User: The target is a helix-turn-helix protein from Bacillales, possibly just one domain of it: MKKEQMSDDFGKMLKKLREERGLSLGRLAGLTGISASYLSRLERSQKKSPGFPKLMVLAEALNVEPWTLVGSSLSWDKGETTDLKELLFNHQIQHNGEILSAETKEILLEILEAILNADWSKESLLQELYEIGELINELKET

The starting binder is a nanobody: QVQLQESGGGLVQAGGSLRLSCAASGSKYGFRAMGWYRQAPGKQREFVAISRYFEIDYAGSVKGRFTISRDNAKNTVYLQMNSLEPEDTAVYYCNVYRVVKSYWGQGTQVTVSA

Computed backbone of the complex, before any changes:
């Protein structure tokens, strides 16, 4: 399966939305706290799509939903279903501008599976909490 | 409660192939790592191959001849062993890992005759 070319589509959509609202790069930079140089590189597809915090401030400044910026070809808002494991491992995922390592993704998957599949009964609750706690400790060491 | 069942071992002539399987039951969770170790008579157990979610690694002695794969929906890991040599004769053990715990199968014998 080919990956989407999100960065090219993102830059074009960003420029389109900014110009439709009559905003200069400098004005948009002022509204978002993102440098005009960075915004220019995004629009020219010289930078990959921004991390979630920058995406959210851009969407708010442009008065659009975040998925409008990432394009309709992504499965996020098109009603397509994506397996949880595929979502985690078939994408580079950023948190606070840092790309998550494979190890971090593996531990996150185990945490999510433990939560989703917990029986949460009187007999299992303490054991399930202990296992989740051990996974959190492991996550903090990545 | 996790139980591992290896299969696919047996006797094969040098140059031949075998495919090992290991099915994990008794868990409603996937495993972070699934892999194979082997132990020849009079030797210590040694690493053969491991499959993580992103990463596959092999012992140098089997690289290029053995291929590990997994079917996460069935919680099953496979080891395709090609170009087998008498030095590959060993008991092969399945090993899976989740949440600080490691689980071992009972082993399956692979014998490679000259």
């Amino acid at each position: 399966m080919k990956k989407e070319q999100m960065s090219d589509d993102f830059g074009k959509m960003l420029k389109k939305l900014r110009e439709e609202r009559g905003l200069s790069l400098g004005r948009l930079a002022g509204l978002t706290g993102i440098s005009a140089s960075y915004l220019s590189r995004l629009e020219r597809s010289q930078k990959k799509s921004p991390g979630f915090p920058k995406l959210m401030v851009l969407a708010e400044a442009l008065n659009v939903e975040p998925w409008t910026l990432v394009g309709s070809s992504l499965s996020w808002d098109k009603g397509e279903t994506t397996d949880l494991k595929e979502l985690l491992f078939n994408h580079q995922i950023q948190h606070n501008g840092e790309i998550l390592s494979a190890e971090t993704k593996e531990i996150l998957l185990e945490i999510l599976e433990a939560i989703l599949n917990a029986d949460w009964s009187k007999e299992s609750l303490l054991q399930e909490l202990y296992e989740i706690g051990e996974l959190i400790n492991e996550l903090k060491e990545t | 409660q996790v139980q591992l069942q290896e299969s696919g071992g047996g006797l094969v002539q040098a140059g031949g192939s075998l495919r090992l399987s290991c099915a994990a039951s008794g868990s409603k969770y996937g495993f972070r790592a699934m892999g194979w170790y082997r132990q020849a008579p009079g030797k210590q157990r040694e690493f053969v191959a491991i499959s993580r979610y992103f990463e596959i690694d092999y012992a140098g002695s089997v690289k290029g001849r053995f291929t590990i794969s997994r079917d996460n929906a069935k919680n099953t890991v496979y080891l395709q062993m090609n170009s087998l040599e008498p030095e590959d004769t060993a008991v092969y053990y399945c090993n899976v890992y989740r949440v600080v715990k490691s689980y071992w199968g009972q082993g399956t014998q692979v014998t490679v005759s000259a």

What is the site like?

Reply: It is mostly helical and strongly acidic, with the target's Glu106, Glu110, Glu131, Glu134 and Glu138, plus Asp119 in a loop. Among them lie Lys85 and hydrophobic residues such as Phe89, Ile107 and Leu109. Every structure and binding outcome here is computed, and none is measured. Numbering runs sequentially along each chain, with no antibody scheme.

User: The first trial makes V100T and S102D in CDR3. Which way does predicted affinity move?

Reply: Upward. The starting nanobody has no reliable pose, but now binder Thr100 rests against target Glu138, while binder Asp102 makes no lasting contact. Threonine is valine's size with a hydroxyl, which may suit acidic surroundings, though either edit could be responsible. This becomes the current lead.

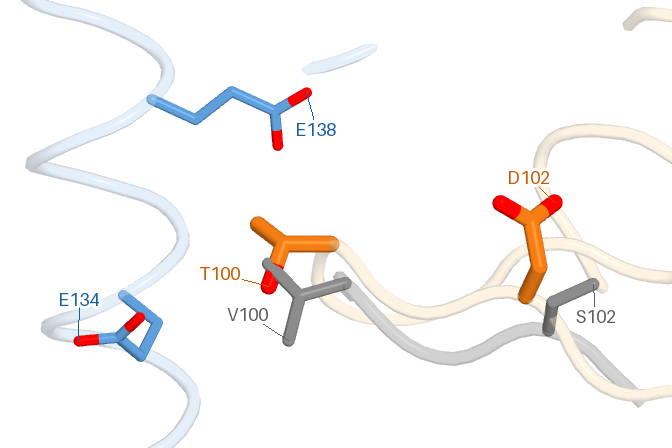
V100T and S102D near target Glu134 and Glu138, with old side chains gray, new ones orange and target residues blue. The close-ups each come from a single predicted structure, whose polar contacts are dashed; some don't hold up in repeat predictions, and the text doesn't count them.

User: Are R32E in CDR1 and R52I in CDR2 favourable or unfavourable?

Reply: Strongly unfavourable in the prediction. In the current lead, binder Arg32 forms salt bridges with target Glu110 and Glu138, and both arginines lie against target Glu106. The variant has no dependable pose, plausibly because it removes two positive charges and puts an acid among acids.

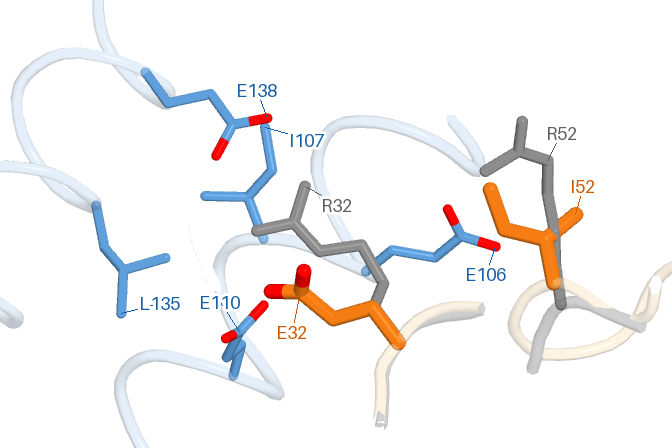
R32E and R52I overlaid on the earlier pose, near target Glu106, Glu110 and Glu138.

User: Would K28E in CDR1, with R52N and Y53E in CDR2, be a step backward?

Reply: Yes, predicted binding worsens sharply. Binder Lys28 pairs with target Asp119 and Glu128, Arg52 meets target Glu106, and Tyr53 lies against the target's Lys85, Glu106 and Leu109. No convincing pose survives the edits, and charge repulsion is a likely reason.

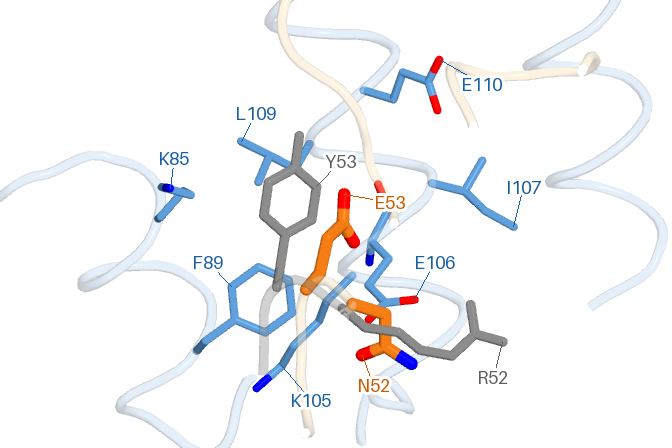
Y53E and R52N overlaid on the earlier pose, near target Lys85, Glu106 and Leu109.

User: Do Y53F, F54S and E55G, all in CDR2, improve, impair or maintain binding?

Reply: They are predicted to improve it. Without its hydroxyl, the binder's ring at 53 leaves target Lys85 and gains Phe89 and Glu110, keeping Glu106 and Leu109. Binder Ser54 still touches Phe89 and Glu106, and adds hydrogen bonds to Glu106, one through the backbone. Position 55 has no stable contact either way. Better ring packing and a small polar neighbour may both help, and all three edits join the current lead.

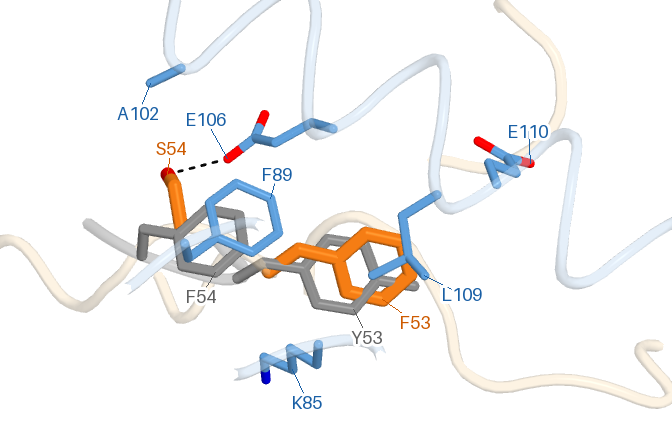
Y53F and F54S near target Phe89, Glu106, Leu109 and Glu110.

User: Is R32K in CDR1 with T100K in CDR3 a gain in affinity?

Reply: No, predicted affinity falls. Binder Lys32 keeps both salt bridges but loses arginine's contact with target Ile107, and binder Tyr29 loses its hydrogen bond and packing with target Glu110. Binder Lys100 gains a salt bridge to target Glu134, and Lys28 and Val99 also add contacts, but these apparently do not compensate.

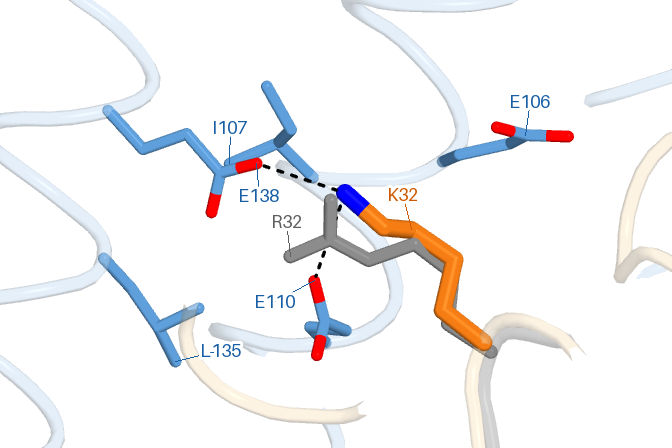
R32K near target Ile107, Glu110 and Glu138.

User: Is binding preserved with G30E in CDR1 and K101R in CDR3?

Reply: Preserved and improved, by prediction. Where glycine made no lasting contact, binder Glu30 forms a salt bridge with target Lys85, a positive spot on this acidic surface. Position 101 stays uninvolved. Binder Thr100 also reaches target Glu134, while Arg52 loses a salt bridge to target Glu106. The new charge pair is a plausible cause, though not isolated. Both edits enter the current lead.

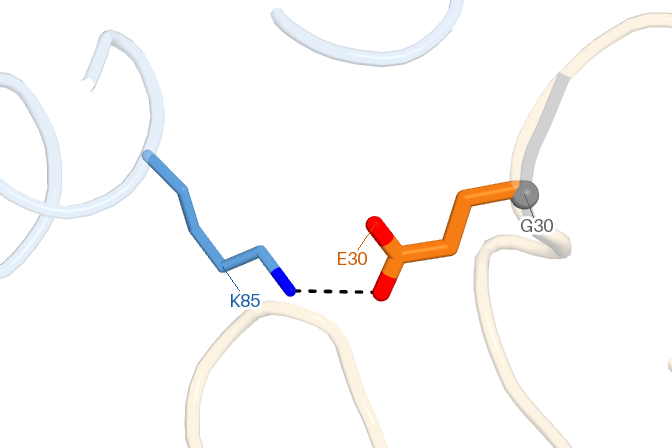
G30E beside target Lys85.

User: Which way does affinity go with K28L in CDR1 and Y97M in CDR3?

Reply: Steeply downward in the model. Binder Lys28 has a salt bridge to target Asp119, and Tyr97 donates a hydrogen bond to target Glu138. Neither hydrophobic replacement can do that work, which may be why the pose becomes uncertain.

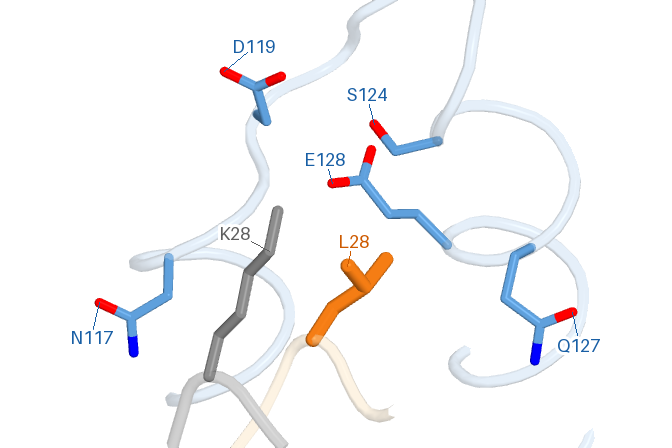
K28L near target Asn117, Asp119 and Glu128.

User: Are F53Y and S54F in CDR2 favourable or unfavourable?

Reply: Very unfavourable, as computed. These restore the starting residues. Binder Tyr53 keeps target Phe89 but trades Glu106, Leu109 and Glu110 for Lys85. Binder Phe54 adds target Ala102 but loses the hydrogen bonds to Glu106. Although binder Arg52 regains its salt bridge, the result suggests that Phe53 and Ser54, as a pair, fit this patch better.

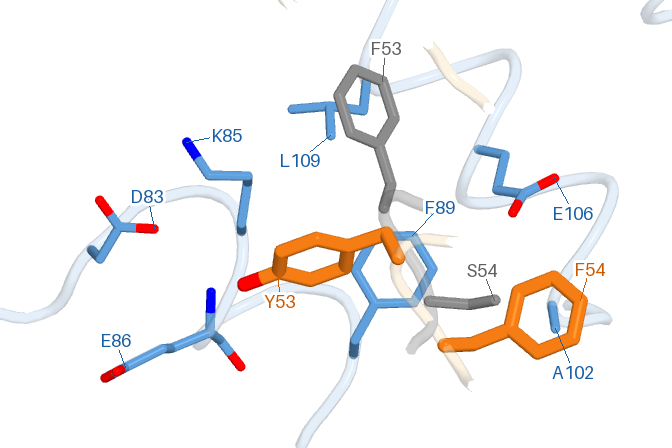
F53Y and S54F near target Lys85, Phe89, Ala102 and Glu106.

User: Would R32Y in CDR1 and R98M in CDR3 set the binder back?

Reply: Yes, a long way in predicted binding. The binder's Arg32 bridges target Glu110 and Glu138, and its Arg98 bridges target Glu131. Tyrosine and methionine offer bulk without charge, and the variant cannot be placed reliably.

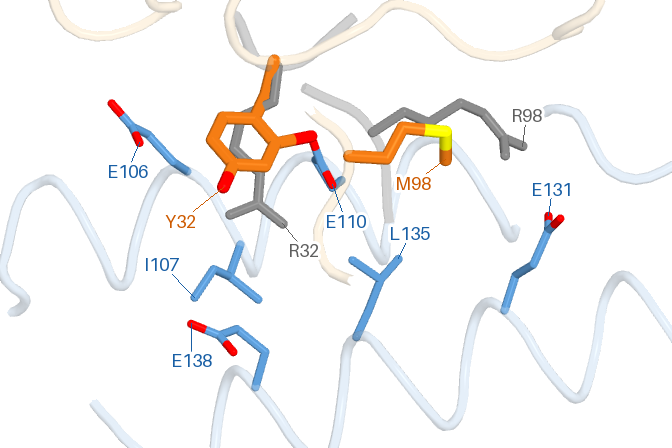
R32Y and R98M near target Glu110, Glu131 and Glu138.

User: Do Y29F and R32T, both in CDR1, improve, impair or maintain binding?

Reply: They are expected to impair it severely. Binder Tyr29 hydrogen-bonds to target Glu110 and lies along Glu113, Ala114 and Asn117. Phenylalanine lacks the hydroxyl, and threonine lacks Arg32's charge and reach. Weakening both links to Glu110 may explain why no clear pose emerges.

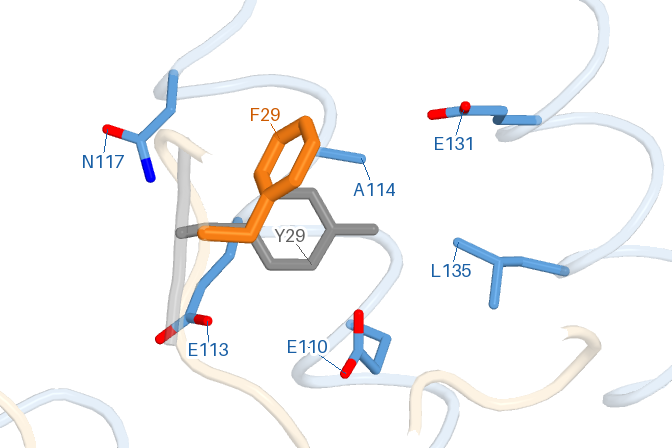
Y29F near target Glu110, Glu113, Ala114 and Asn117.

User: Does R32V in CDR1 with R52N in CDR2 raise affinity?

Reply: No, predicted affinity drops heavily. The binder arginines that meet target Glu106, Glu110 and Glu138 become short and neutral, and the pose is again unresolved. Since no acid is added this time, losing the arginines seems damaging enough.

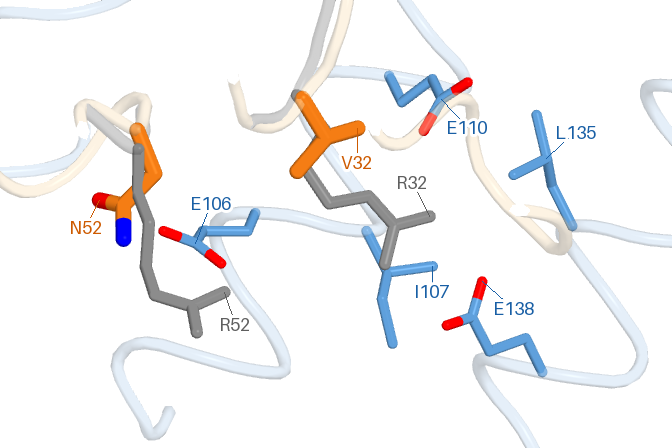
R32V and R52N overlaid on the earlier pose, near target Glu106, Glu110 and Glu138.

User: Is binding preserved with K28Y and R32K in CDR1, plus F53I in CDR2?

Reply: No, it is predicted to be much weaker. The binder gives up the charge facing target Asp119, the arginine against target Ile107 and the ring against target Phe89 and Leu109. With no trustworthy pose, their separate effects are unclear.

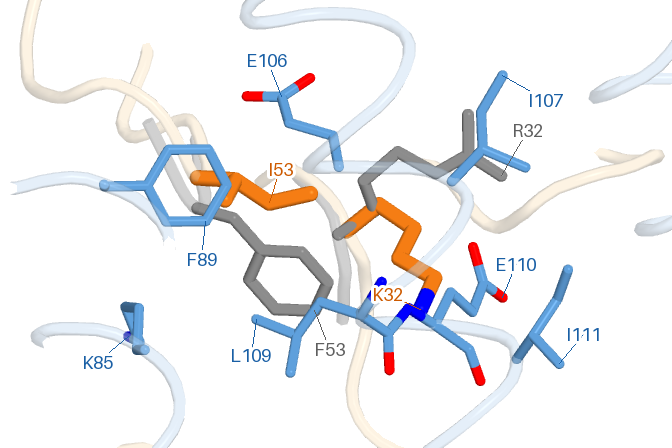
R32K and F53I overlaid on the earlier pose, near target Phe89, Ile107, Leu109 and Glu110.

User: Where does affinity move with Y97N and R98H in CDR3?

Reply: Downward, in the prediction. Binder Asn97 lacks tyrosine's hydrogen bond to target Glu138. His98, shorter than arginine and mostly neutral, loses the salt bridge to target Glu131 and only grazes Glu110. The pose holds, with binder Arg52 bridging target Glu106 and Thr100 touching target Leu135, but the lost polar contacts seem to count for more.

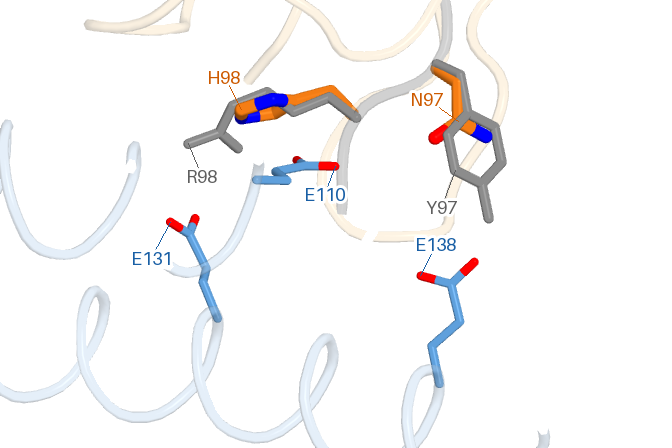
R98H and Y97N near target Glu110, Glu131 and Glu138.

User: Are Y29N in CDR1 and R52H in CDR2 favourable or unfavourable?

Reply: Highly unfavourable, as modelled. Asparagine can hydrogen-bond but is probably too small to cover the target helix from Glu110 to Asn117 as binder Tyr29 does. Histidine offers target Glu106 less charge than Arg52. The variant finds no settled pose.

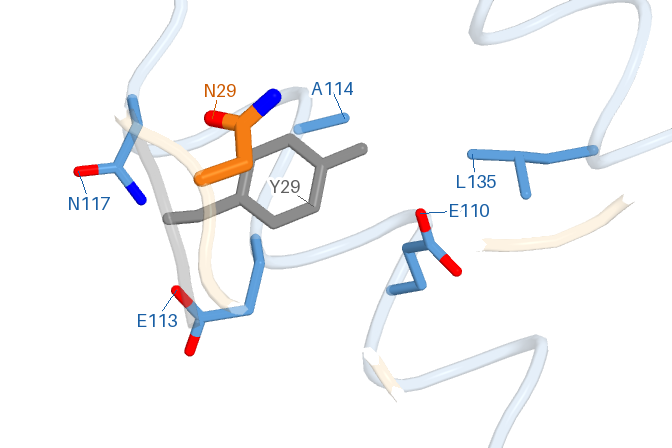
Y29N overlaid on the earlier pose, near target Glu110, Ala114 and Asn117.

User: Would K28D and Y29I in CDR1 be a step backward?

Reply: Yes, a large predicted one. Binder Asp28 would face target Asp119 with a like charge, and Ile29 has neither tyrosine's flat ring nor its hydroxyl for target Glu110. Either could account for the lack of a credible pose.

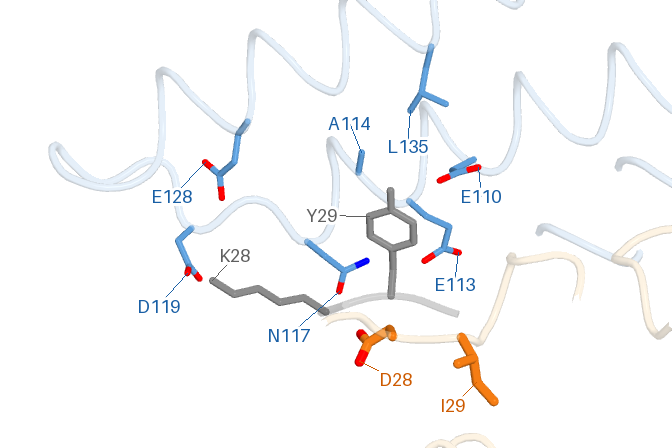
Y29I and K28D overlaid on the earlier pose, near target Glu110, Asn117 and Asp119.

User: Do R32K in CDR1 and T100G in CDR3 improve, impair or maintain binding?

Reply: They are predicted to impair it greatly. Binder Lys32 again keeps the salt bridges but loses target Ile107, and Tyr29 again loses its hydrogen bond to target Glu110. Binder Gly100 leaves target Glu134 and hardly reaches Glu138, though Val99 gains target Leu135. The repeated losses suggest that arginine's shape matters at 32, as well as its charge.

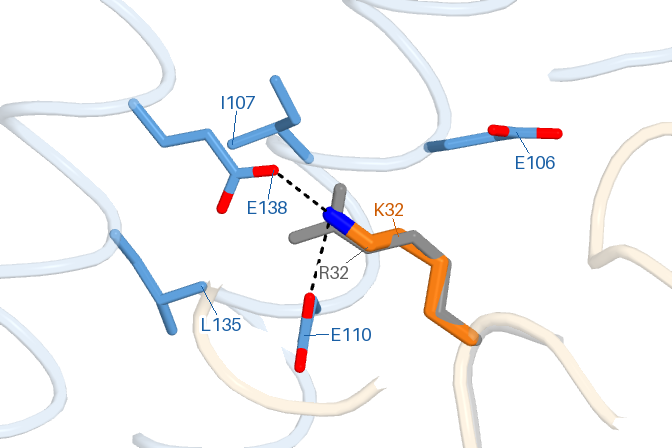
R32K near target Glu106, Ile107, Glu110 and Glu138.

User: Do Y29K and E30D in CDR1 bring a gain in affinity?

Reply: No, computed affinity is far lower. Lysine might seem to suit target Glu110, but it lacks binder Tyr29's broad packing surface, and the shorter Asp30 may not reach target Lys85. The pose is too uncertain to check either idea.

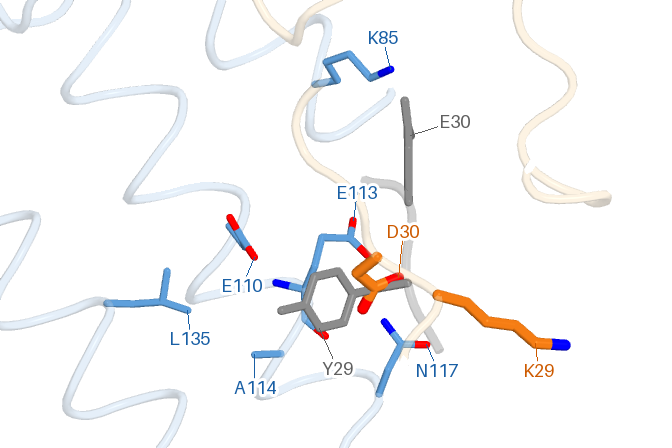
Y29K and E30D overlaid on the earlier pose, near target Lys85, Glu110 and Glu113.

User: Is binding preserved with Y29S in CDR1 and T100Y in CDR3?

Reply: No, the prediction has it greatly reduced. Serine keeps a hydroxyl but lacks the ring that carries binder Tyr29's to target Glu110. Tyrosine may also crowd target Glu134 and Glu138, where Thr100 sits. No reliable pose remains.

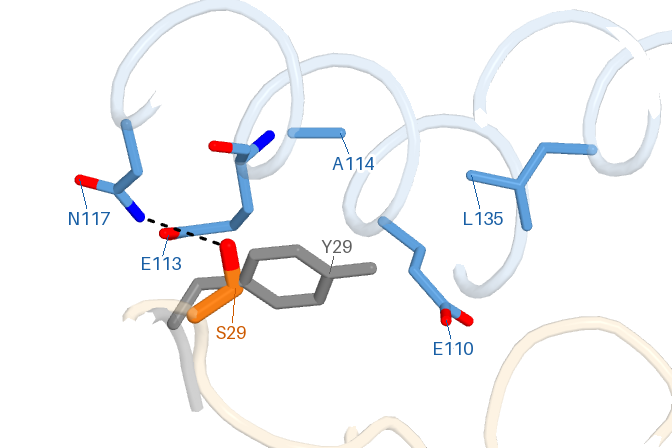
Y29S near target Glu110, Glu113, Ala114 and Asn117.

User: Which design comes out best overall?

Reply: The one carrying G30E, Y53F, F54S, E55G, V100T, K101R and S102D. Its predicted binding is far better than the start's, with moderate confidence in the interface.

Its sequence is: QVQLQESGGGLVQAGGSLRLSCAASGSKYEFRAMGWYRQAPGKQREFVAISRFSGIDYAGSVKGRFTISRDNAKNTVYLQMNSLEPEDTAVYYCNVYRVTRDYWGQGTQVTVSA

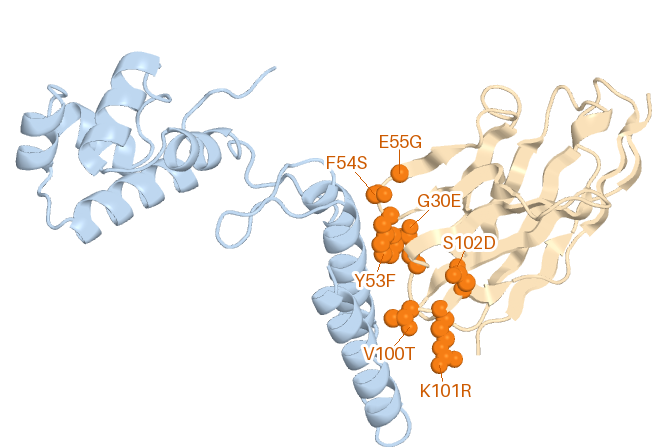
The whole final complex, with the target pale blue, the binder pale orange and side chains that differ from the start as orange spheres.

User: What does this target want from a binder?

Reply: The predictions favour well-placed positive charges and two aromatic rings, though every trial combines edits, so single positions are inferences.

In CDR1, they favour Arg32 between target Glu110 and Glu138, and Tyr29 packed along the helix with its hydroxyl on Glu110. Lys28 pairs with target Asp119, and Glu30 with target Lys85.

In CDR2, they favour Arg52 beside target Glu106, Phe53 against target Phe89 and Leu109, and a small Ser54 hydrogen-bonding to Glu106.

In CDR3, they favour Tyr97 donating to target Glu138, Arg98 bridging target Glu131, and a compact Thr100 against target Glu134 and Glu138. Binder Val99 adds a backbone hydrogen bond to target Glu110.

They disfavour removing or reversing the binder's positive charges at the interface, replacing Tyr29, and returning to tyrosine and phenylalanine at 53 and 54. Extra positive charge is no guarantee either, since every variant with lysine at 29, 32 or 100 is predicted to bind less well.